The target, Discriminator of mRNA degradation: MSRLNFTGKKVKVKSSGKCMLSVWRFDEDREYEILMDRQNDLHISDNRCLALCLCITEDGKRLYALGVESIYSIEVIK

The starting binder, a nanobody of 114 residues: QVQLVETGGGLVQPGGSLRLSCTASGFTFSTSVMTWYRQAPGKQRELVAVILPDGKEKNYTDSVRGRFTISRDNTKNMVYLQMNSLKPEDTAVYYCNVASKNSWGQGTQVTVSS

Modelled complex:
């Protein structure tokens, strides 16, 4: 699976309810667009335009929030 | 290319202090969210602290709140972690990171032991 298969798709961000570390602001009902930067890294921008890196799982089918997987889960939307 | 170099780790006694430094290059540092993570032997990597680009908005995991302070110097492209009142459970390899990038340095070992 290439990163191009995710670029332009939307995600929803679910919080574990332990948002004490979060400086990112995401609404659970809001969709966020997956973008690719010049280094071919995927990210979304939060409600204040702060970027959060997304990585692709080894099977190529899901995304996770790098380094904060215990706080945020990522749901890809068509 | 993104490069992150962590320094300042070492062996300290409980109650001691260390100051970690991270030198960053290969990206626009002044507009990036910077983080510290740690990974203890046999455990998953955990987020410790986060700092926004202007250096004013910060946050910490509960286990370090009040003991650790993250800071940054945008003129030197450096991030710091001041660790006070260290406990044995703080023993880990510490990594700085750029929240928008999947890039890691080698880390710096912190060992808190009597």
């Amino acid at each position: 699976m290439s990163r191009l298969n995710f670029t332009g798709k939307k995600v929803k961000v679910k919080s574990s309810g332990k948002c004490m570390l979060s400086v990112w602001r995401f609404d659970e009902d809001r969709e966020y667009e997956i973008l690719m930067d010049r280094q071919n890294d995927l990210h979304i921008s939060d409600n204040r335009c702060l970027a959060l890196c997304l990585c692709i799982t080894e099977d190529g089918k899901r995304l996770y929030a790098l380094g904060v997987e215990s706080i945020y889960s990522i749901e890809v939307i068509k | 290319q993104v490069q992150l170099v962590e320094t300042g780790g070492g062996l300290v006694q409980p109650g001691g202090s260390l100051r970690l430094s991270c030198t960053a290059s290969g990206f626009t540092f002044s507009t990036s969210v910077m983080t510290w993570y740690r990974q203890a032997p046999g455990k998953q990597r955990e987020l410790v602290a986060v700092i926004l680009p202007d250096g004013k908005e910060k946050n910490y995991t509960d286990s370090v709140r009040g003991r650790f302070t993250i800071s940054r110097d945008n003129t030197k492209n450096m991030v710091y972690l001041q660790m006070n009142s260290l406990k044995p459970e703080d023993t880990a390899v510490y990594y700085c990171n750029v929240a928008s990038k999947n890039s890691w340095g080698q880390g710096t070992q912190v060992t808190v032991s009597s």

The site on the target combines strands and loops. It offers hydrophobic residues, including Met20, Leu21, Val23, Trp24, Leu50, Cys53 and Leu66, and polar ones, including Asp37, Arg38, Gln39 and Asp41.

Every structure and binding outcome here is computed, not measured. Each round makes replacements in the working design, the best binder so far, within its binding loops CDR1, CDR2 and CDR3. Numbering runs sequentially along each chain, without an antibody scheme.

Problem: The starting binder has no reliably predicted pose. What does changing leucine 52 to phenylalanine in CDR2 do?

Solution: The modelled interface deteriorates. Neither version docks convincingly, so contacts cannot explain why.

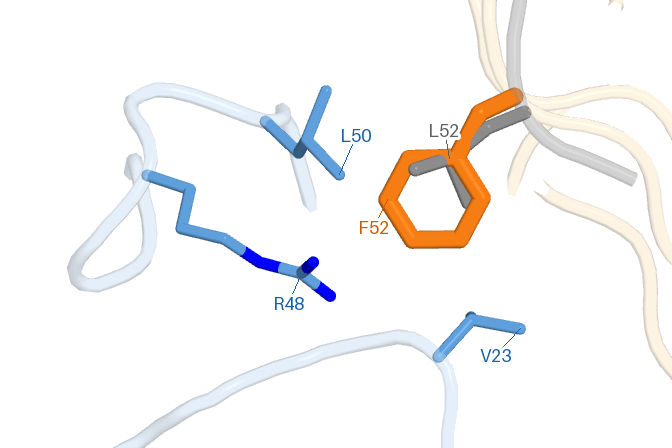
Leucine 52 to phenylalanine, with the old side chain gray, the new one orange, and target Val23, Arg48 and Leu50 blue. Only one of the repeated predictions is pictured each time, with dashes for its possible hydrogen bonds; the description keeps to bonds found in a majority of the models.

Problem: What about valine 33 to aspartate in CDR1, with leucine 52 to tyrosine?

Solution: Again the modelled interface deteriorates. The pose remains uncertain, and the two effects cannot be separated.

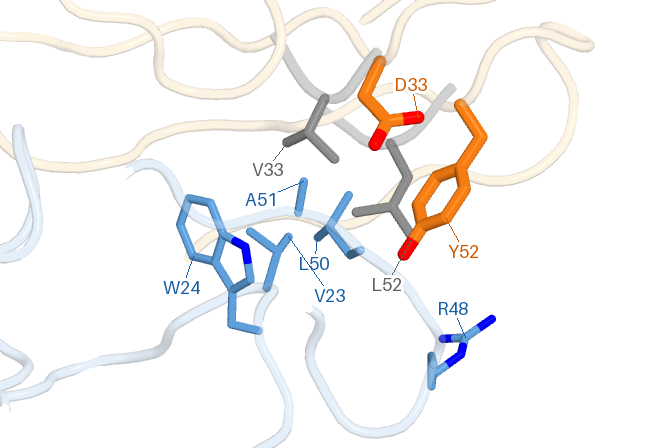
Valine 33 to aspartate and leucine 52 to tyrosine, with target Val23, Trp24 and Leu50.

Problem: In CDR3, what follows from serine 100 to phenylalanine and lysine 101 to asparagine?

Solution: With a ring added and a charge removed, the modelled interface deteriorates. There is still no dependable pose to interpret.

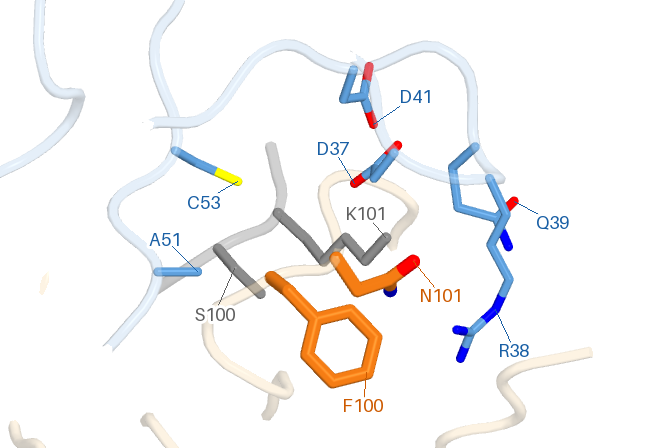
Serine 100 to phenylalanine and lysine 101 to asparagine, with target Asp37, Asp41 and Cys53.

Problem: How does asparagine 59 to serine in CDR2 fare?

Solution: The modelled interface holds about steady. A smaller polar side chain leaves the placement unresolved, and the starting sequence remains the working design.

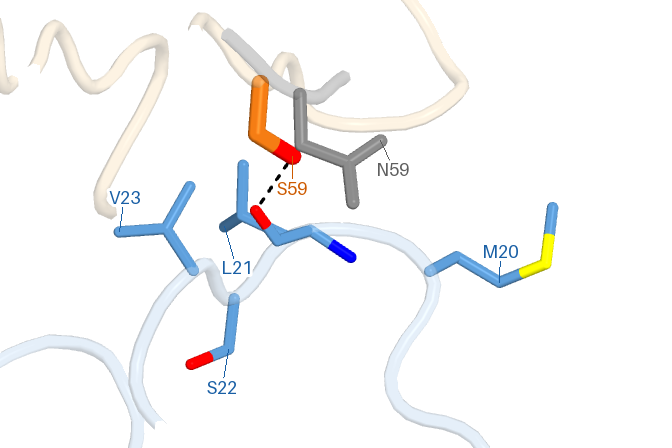
Asparagine 59 to serine, with target Met20, Leu21, Ser22 and Val23.

Problem: What happens with one replacement per loop: glycine 26 to threonine, valine 50 to isoleucine and serine 100 to glycine?

Solution: The modelled interface improves, and all three enter the working design. A credible pose emerges, in which Thr26 hydrogen-bonds to target Gln39, Ile50 rests against target Met20 and Leu21, and Gly100 grazes target Cys53, Cys55, Ala65 and Leu66. Isoleucine may fill the hydrophobic patch better, and glycine may allow a closer approach, but no single replacement can take the credit.

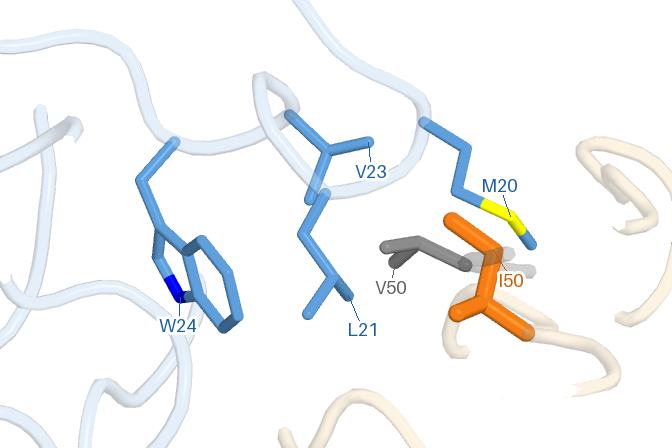
Valine 50 to isoleucine, with target Met20, Leu21, Val23 and Trp24.

Problem: What is the effect of alanine 99 to valine in CDR3?

Solution: The modelled interface deteriorates. Valine keeps alanine's contact with target Trp24 and reaches target Val68, but the binder shifts. Its Ile50 and Asn59 gain contacts, while Ser25 loses a backbone hydrogen bond to target Gln39 and Phe27 leaves target Arg38 and Gln39. Extra bulk here seems to pull CDR1 from the polar patch.

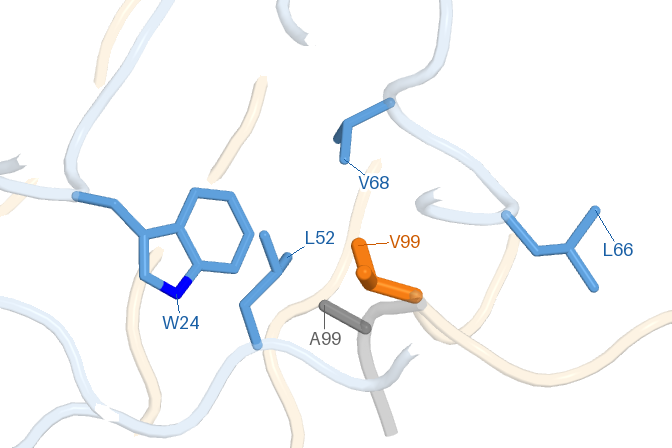
Alanine 99 to valine, with target Trp24, Leu52, Leu66 and Val68.

Problem: What comes of phenylalanine 27 to glutamate in CDR1?

Solution: The modelled interface improves, and Glu27 is kept. Phenylalanine lay against target Arg38 and Gln39. Glutamate still contacts that arginine, adding a salt bridge and a hydrogen bond to its backbone. These gains apparently outweigh sitting against the like charge of target Asp37.

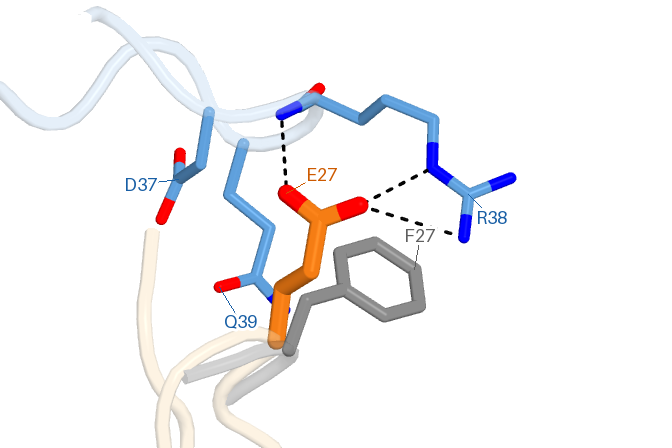
Phenylalanine 27 to glutamate, with target Asp37, Arg38 and Gln39.

Problem: How does the design respond to valine 33 to leucine?

Solution: The modelled interface deteriorates sharply. Val33 nestles against target Trp24 and Leu50, whereas the leucine variant has no reliable pose. Both are hydrophobic, so size or shape is the likely difficulty.

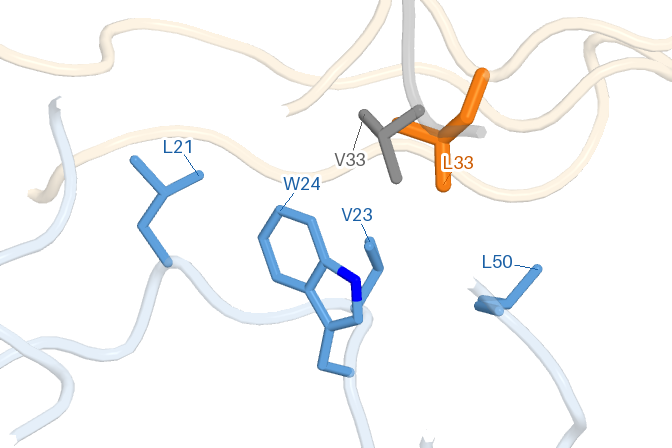
Valine 33 to leucine, with target Leu21, Val23, Trp24 and Leu50.

Problem: What does glycine 100 to proline do?

Solution: The modelled interface deteriorates greatly. In the working design, Gly100 now shares a backbone hydrogen bond with target Leu66. Proline trades this for contact with target Trp24, and despite gains elsewhere, binder Ser25 and Glu27 lose hydrogen bonds. Proline's rigid ring and missing amide hydrogen probably suit this backbone pairing poorly.

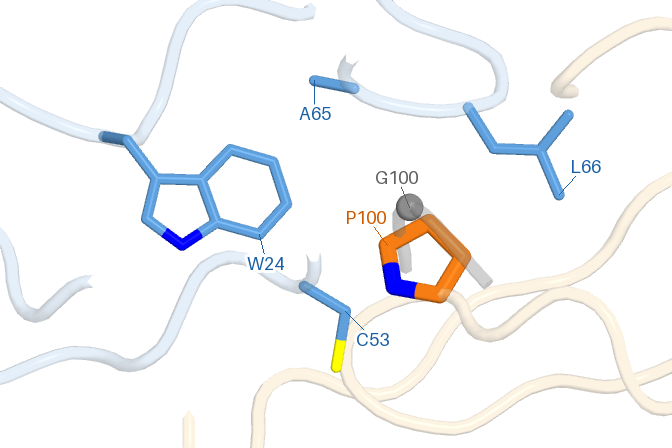
Glycine 100 to proline, with target Trp24, Cys53, Ala65 and Leu66.

Problem: What results from serine 32 to threonine together with leucine 52 to glutamine?

Solution: The modelled interface deteriorates severely. Ser32 only brushes target Ala51, and Leu52 leans on target Val23, but the variant cannot be placed with confidence. A polar amide may suit that valine poorly, though threonine's added methyl could also be responsible.

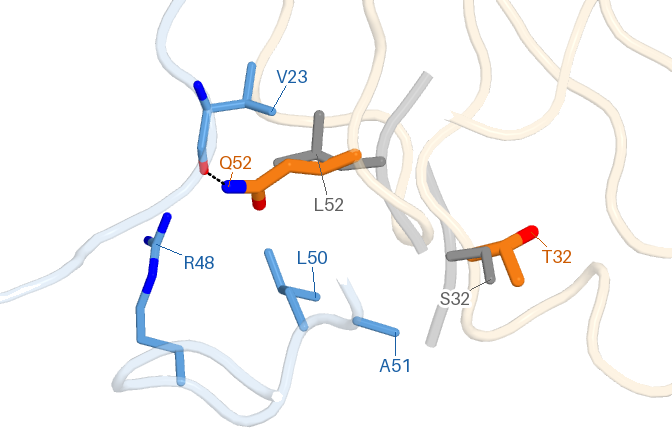
Serine 32 to threonine and leucine 52 to glutamine, with target Val23, Leu50 and Ala51.

Problem: This round combines glutamate 57 to leucine, asparagine 59 to tryptophan and lysine 101 to threonine. What happens?

Solution: The modelled interface deteriorates steeply, leaving no trustworthy pose. Two salt bridges are removed, from Glu57 to target Arg48 and from Lys101 to target Asp41, and a large ring arrives where Asn59 meets target Met20. Any of these could contribute.

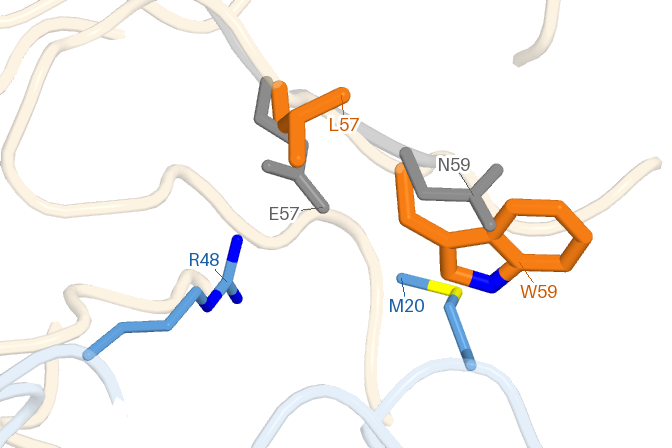
Glutamate 57 to leucine and asparagine 59 to tryptophan, laid onto the earlier pose, with target Met20 and Arg48.

Problem: What about leucine 52 to isoleucine with glutamate 57 to tryptophan?

Solution: Here the modelled interface deteriorates. Ile52 only skims target Val23, which leucine contacted fully. Binder Trp57 and Val33 now meet that valine, but the salt bridge to target Arg48 is gone. The new packing seems not to repay the losses.

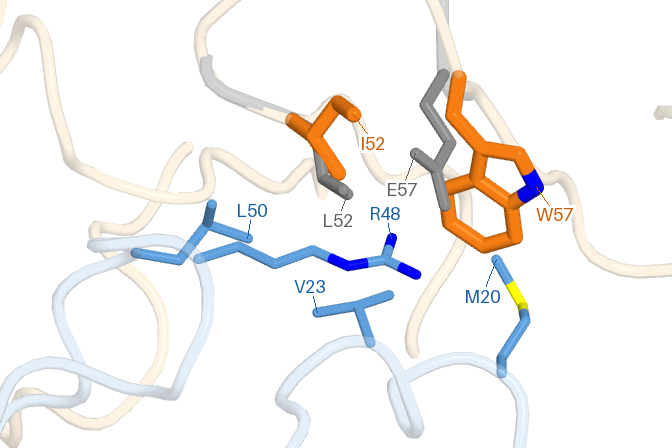
Leucine 52 to isoleucine and glutamate 57 to tryptophan, with target Val23 and Arg48.

Problem: How do threonine 31 to valine, asparagine 59 to tryptophan and glycine 100 to valine fare together?

Solution: The modelled interface deteriorates heavily, and the pose becomes uncertain. Beforehand, Thr31 and Gly100 pair with the backbones of target Ala51 and Leu66 respectively, and Asn59 touches target Met20. Crowding at 59 or 100 is plausible, but this round isolates neither.

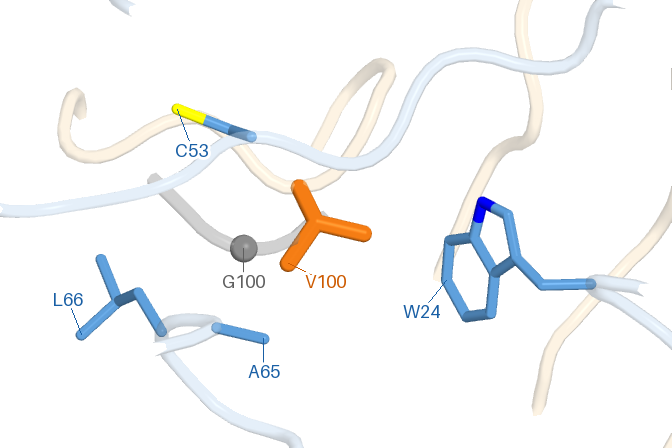
Glycine 100 to valine, with target Trp24, Cys53, Ala65 and Leu66.

Problem: What does threonine 31 to valine do alone?

Solution: The modelled interface improves, and Val31 joins the working design. Both residues make the same backbone hydrogen bond with target Ala51, so the contacts do not explain the gain. The result does suggest that the previous setback came from Trp59, Val100 or both.

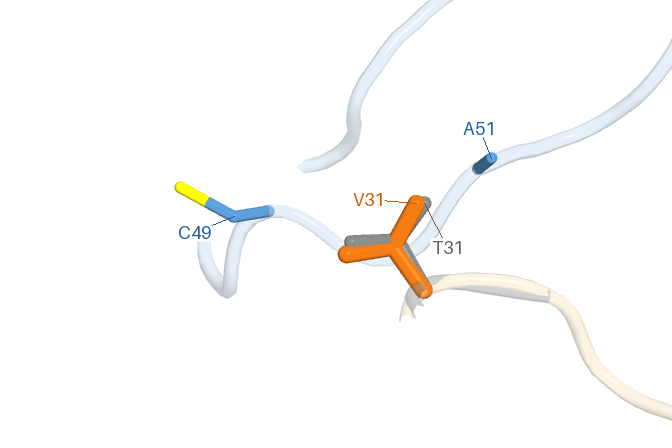
Threonine 31 to valine, with target Cys49 and Ala51.

Problem: What follows from threonine 35 to lysine in CDR1?

Solution: The modelled interface deteriorates sharply. Threonine lightly touches target Leu21, and with lysine no dependable pose remains. A long, charged side chain is probably hard to accommodate beside this hydrophobic residue.

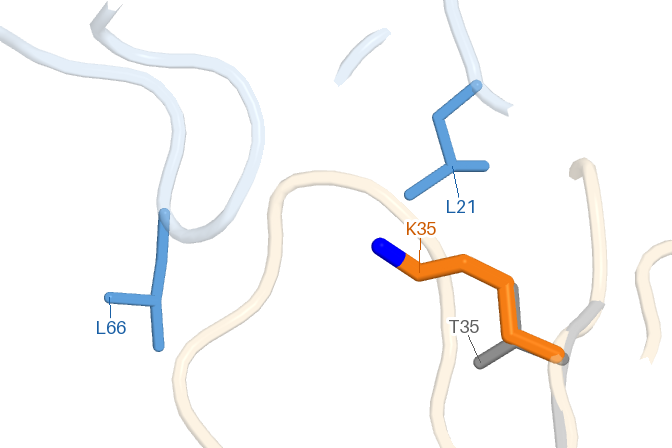
Threonine 35 to lysine, laid onto the earlier pose, with target Leu21 and Leu66.

Problem: What follows from threonine 35 to isoleucine with aspartate 54 to serine?

Solution: The modelled interface improves, and both are carried forward. Ile35 turns a glancing contact with target Leu21 into full packing. Binder Val98 now meets target Cys53, and Ala99 pairs with that cysteine's backbone, although Glu57 loses its salt bridge to target Arg48. Position 54 has no stable target contact before or after, making isoleucine's hydrophobic fit the likelier cause, though it is not tested alone.

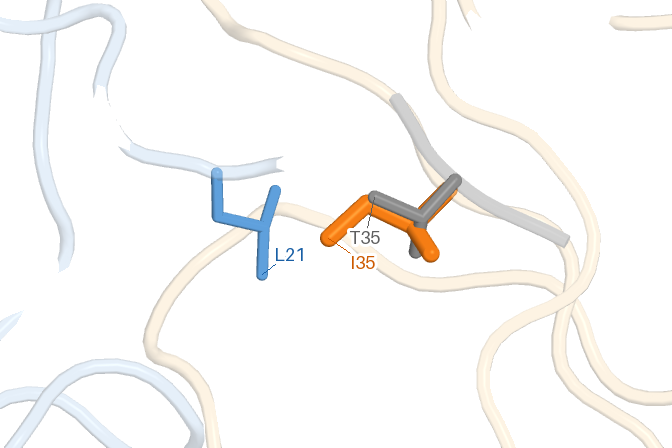
Threonine 35 to isoleucine, with target Leu21.

Problem: What is the effect of serine 32 to glutamate plus proline 53 to valine?

Solution: The modelled interface deteriorates greatly. Pro53 sits against target Leu50, while Val53 makes no lasting contact, and Glu32 meets that leucine instead. The binder shifts, gaining contacts through Tyr37 and Asn59 but losing Ser25's hydrogen bond to target Gln39. Losing proline's shape or placing a charge on a hydrophobic surface could each be costly.

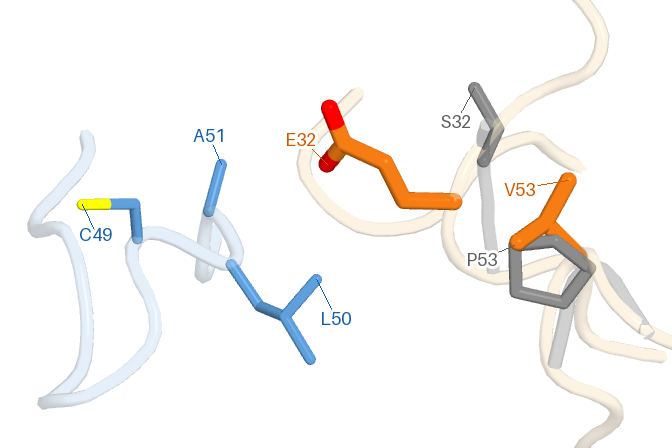
Serine 32 to glutamate and proline 53 to valine, with the old binder laid onto the new pose beside target Cys49, Leu50 and Ala51.

Problem: How does the design respond to threonine 26 to leucine and alanine 99 to lysine?

Solution: The modelled interface deteriorates severely, with no convincing pose. Thr26 by now only grazes target Asp37 and Gln39, whereas Ala99 lies against target Trp24 and bonds to the backbone of target Cys53. Limited room at 99 would fit the earlier valine result, but Leu26 may share the blame.

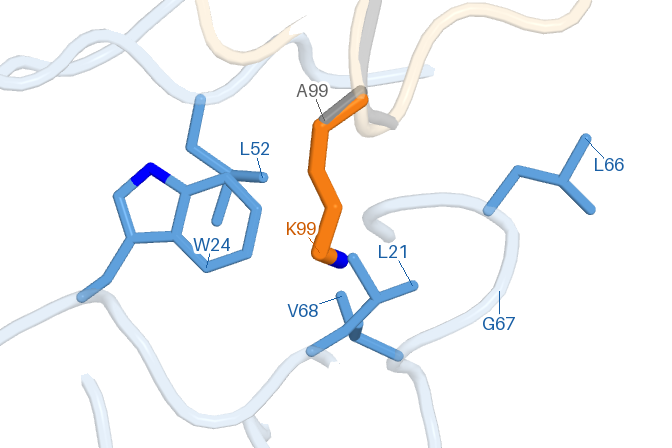
Alanine 99 to lysine, laid onto the earlier pose, with target Leu21, Trp24, Leu66 and Val68.

Problem: What comes of glutamate 27 to arginine with asparagine 59 to leucine?

Solution: The modelled interface deteriorates steeply, and the binder cannot be placed reliably. Reversing the charge at 27 removes the salt bridge to target Arg38 and probably adds repulsion. Leu59 may also disturb the contact that asparagine makes with target Met20.

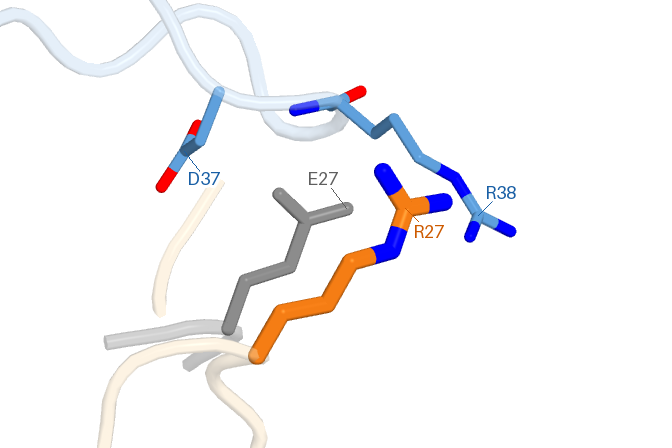
Glutamate 27 to arginine, laid onto the earlier pose, with target Asp37 and Arg38.

The best design overall comes from round 16: QVQLVETGGGLVQPGGSLRLSCTASTETFSVSVMIWYRQAPGKQRELVAIILPSGKEKNYTDSVRGRFTISRDNTKNMVYLQMNSLKPEDTAVYYCNVAGKNSWGQGTQVTVSS

It differs from the start by Thr26, Glu27, Val31, Ile35, Ile50, Ser54 and Gly100. Its modelled interface is greatly improved and confidently predicted.

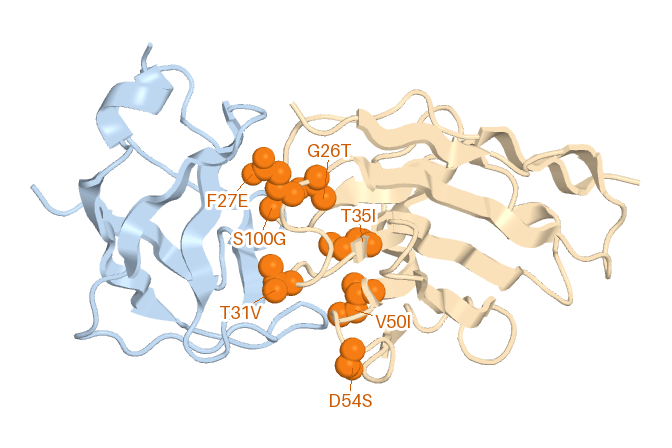
The whole final complex, with the target pale blue, the binder pale orange and the side chains that differ from the start as orange spheres.

Against this target's hydrophobic surface, the predictions favor modest nonpolar side chains of closely matched shape. Binder Ile35, Leu47 and Ile50 together cover target Met20 and Leu21, Val33 meets target Trp24 and Leu50, Leu52 meets target Val23, and Pro53 meets target Leu50. Binder Val98 rests on target Cys53, while Asn102 and Trp104 cover target Leu66.

They also favor backbone pairing, from binder Val31, Ala99 and Gly100 to target Ala51, Cys53 and Leu66 respectively, with small residues at 99 and 100. At the polar patch, they favor an acid at binder position 27 facing target Arg38, alongside Lys101's salt bridge to target Asp41 and backbone hydrogen bonds from framework residues Gln1, Val2 and Ser25 to target Gln39 and Asp41.

The predictions argue against extra bulk at binder positions 33 and 99, proline at 100 and lysine at 35. Less certainly, because the evidence comes mostly from combined replacements, they discourage arginine at 27, large hydrophobic residues at 59, and giving up the binder's Leu52, Pro53 or Lys101.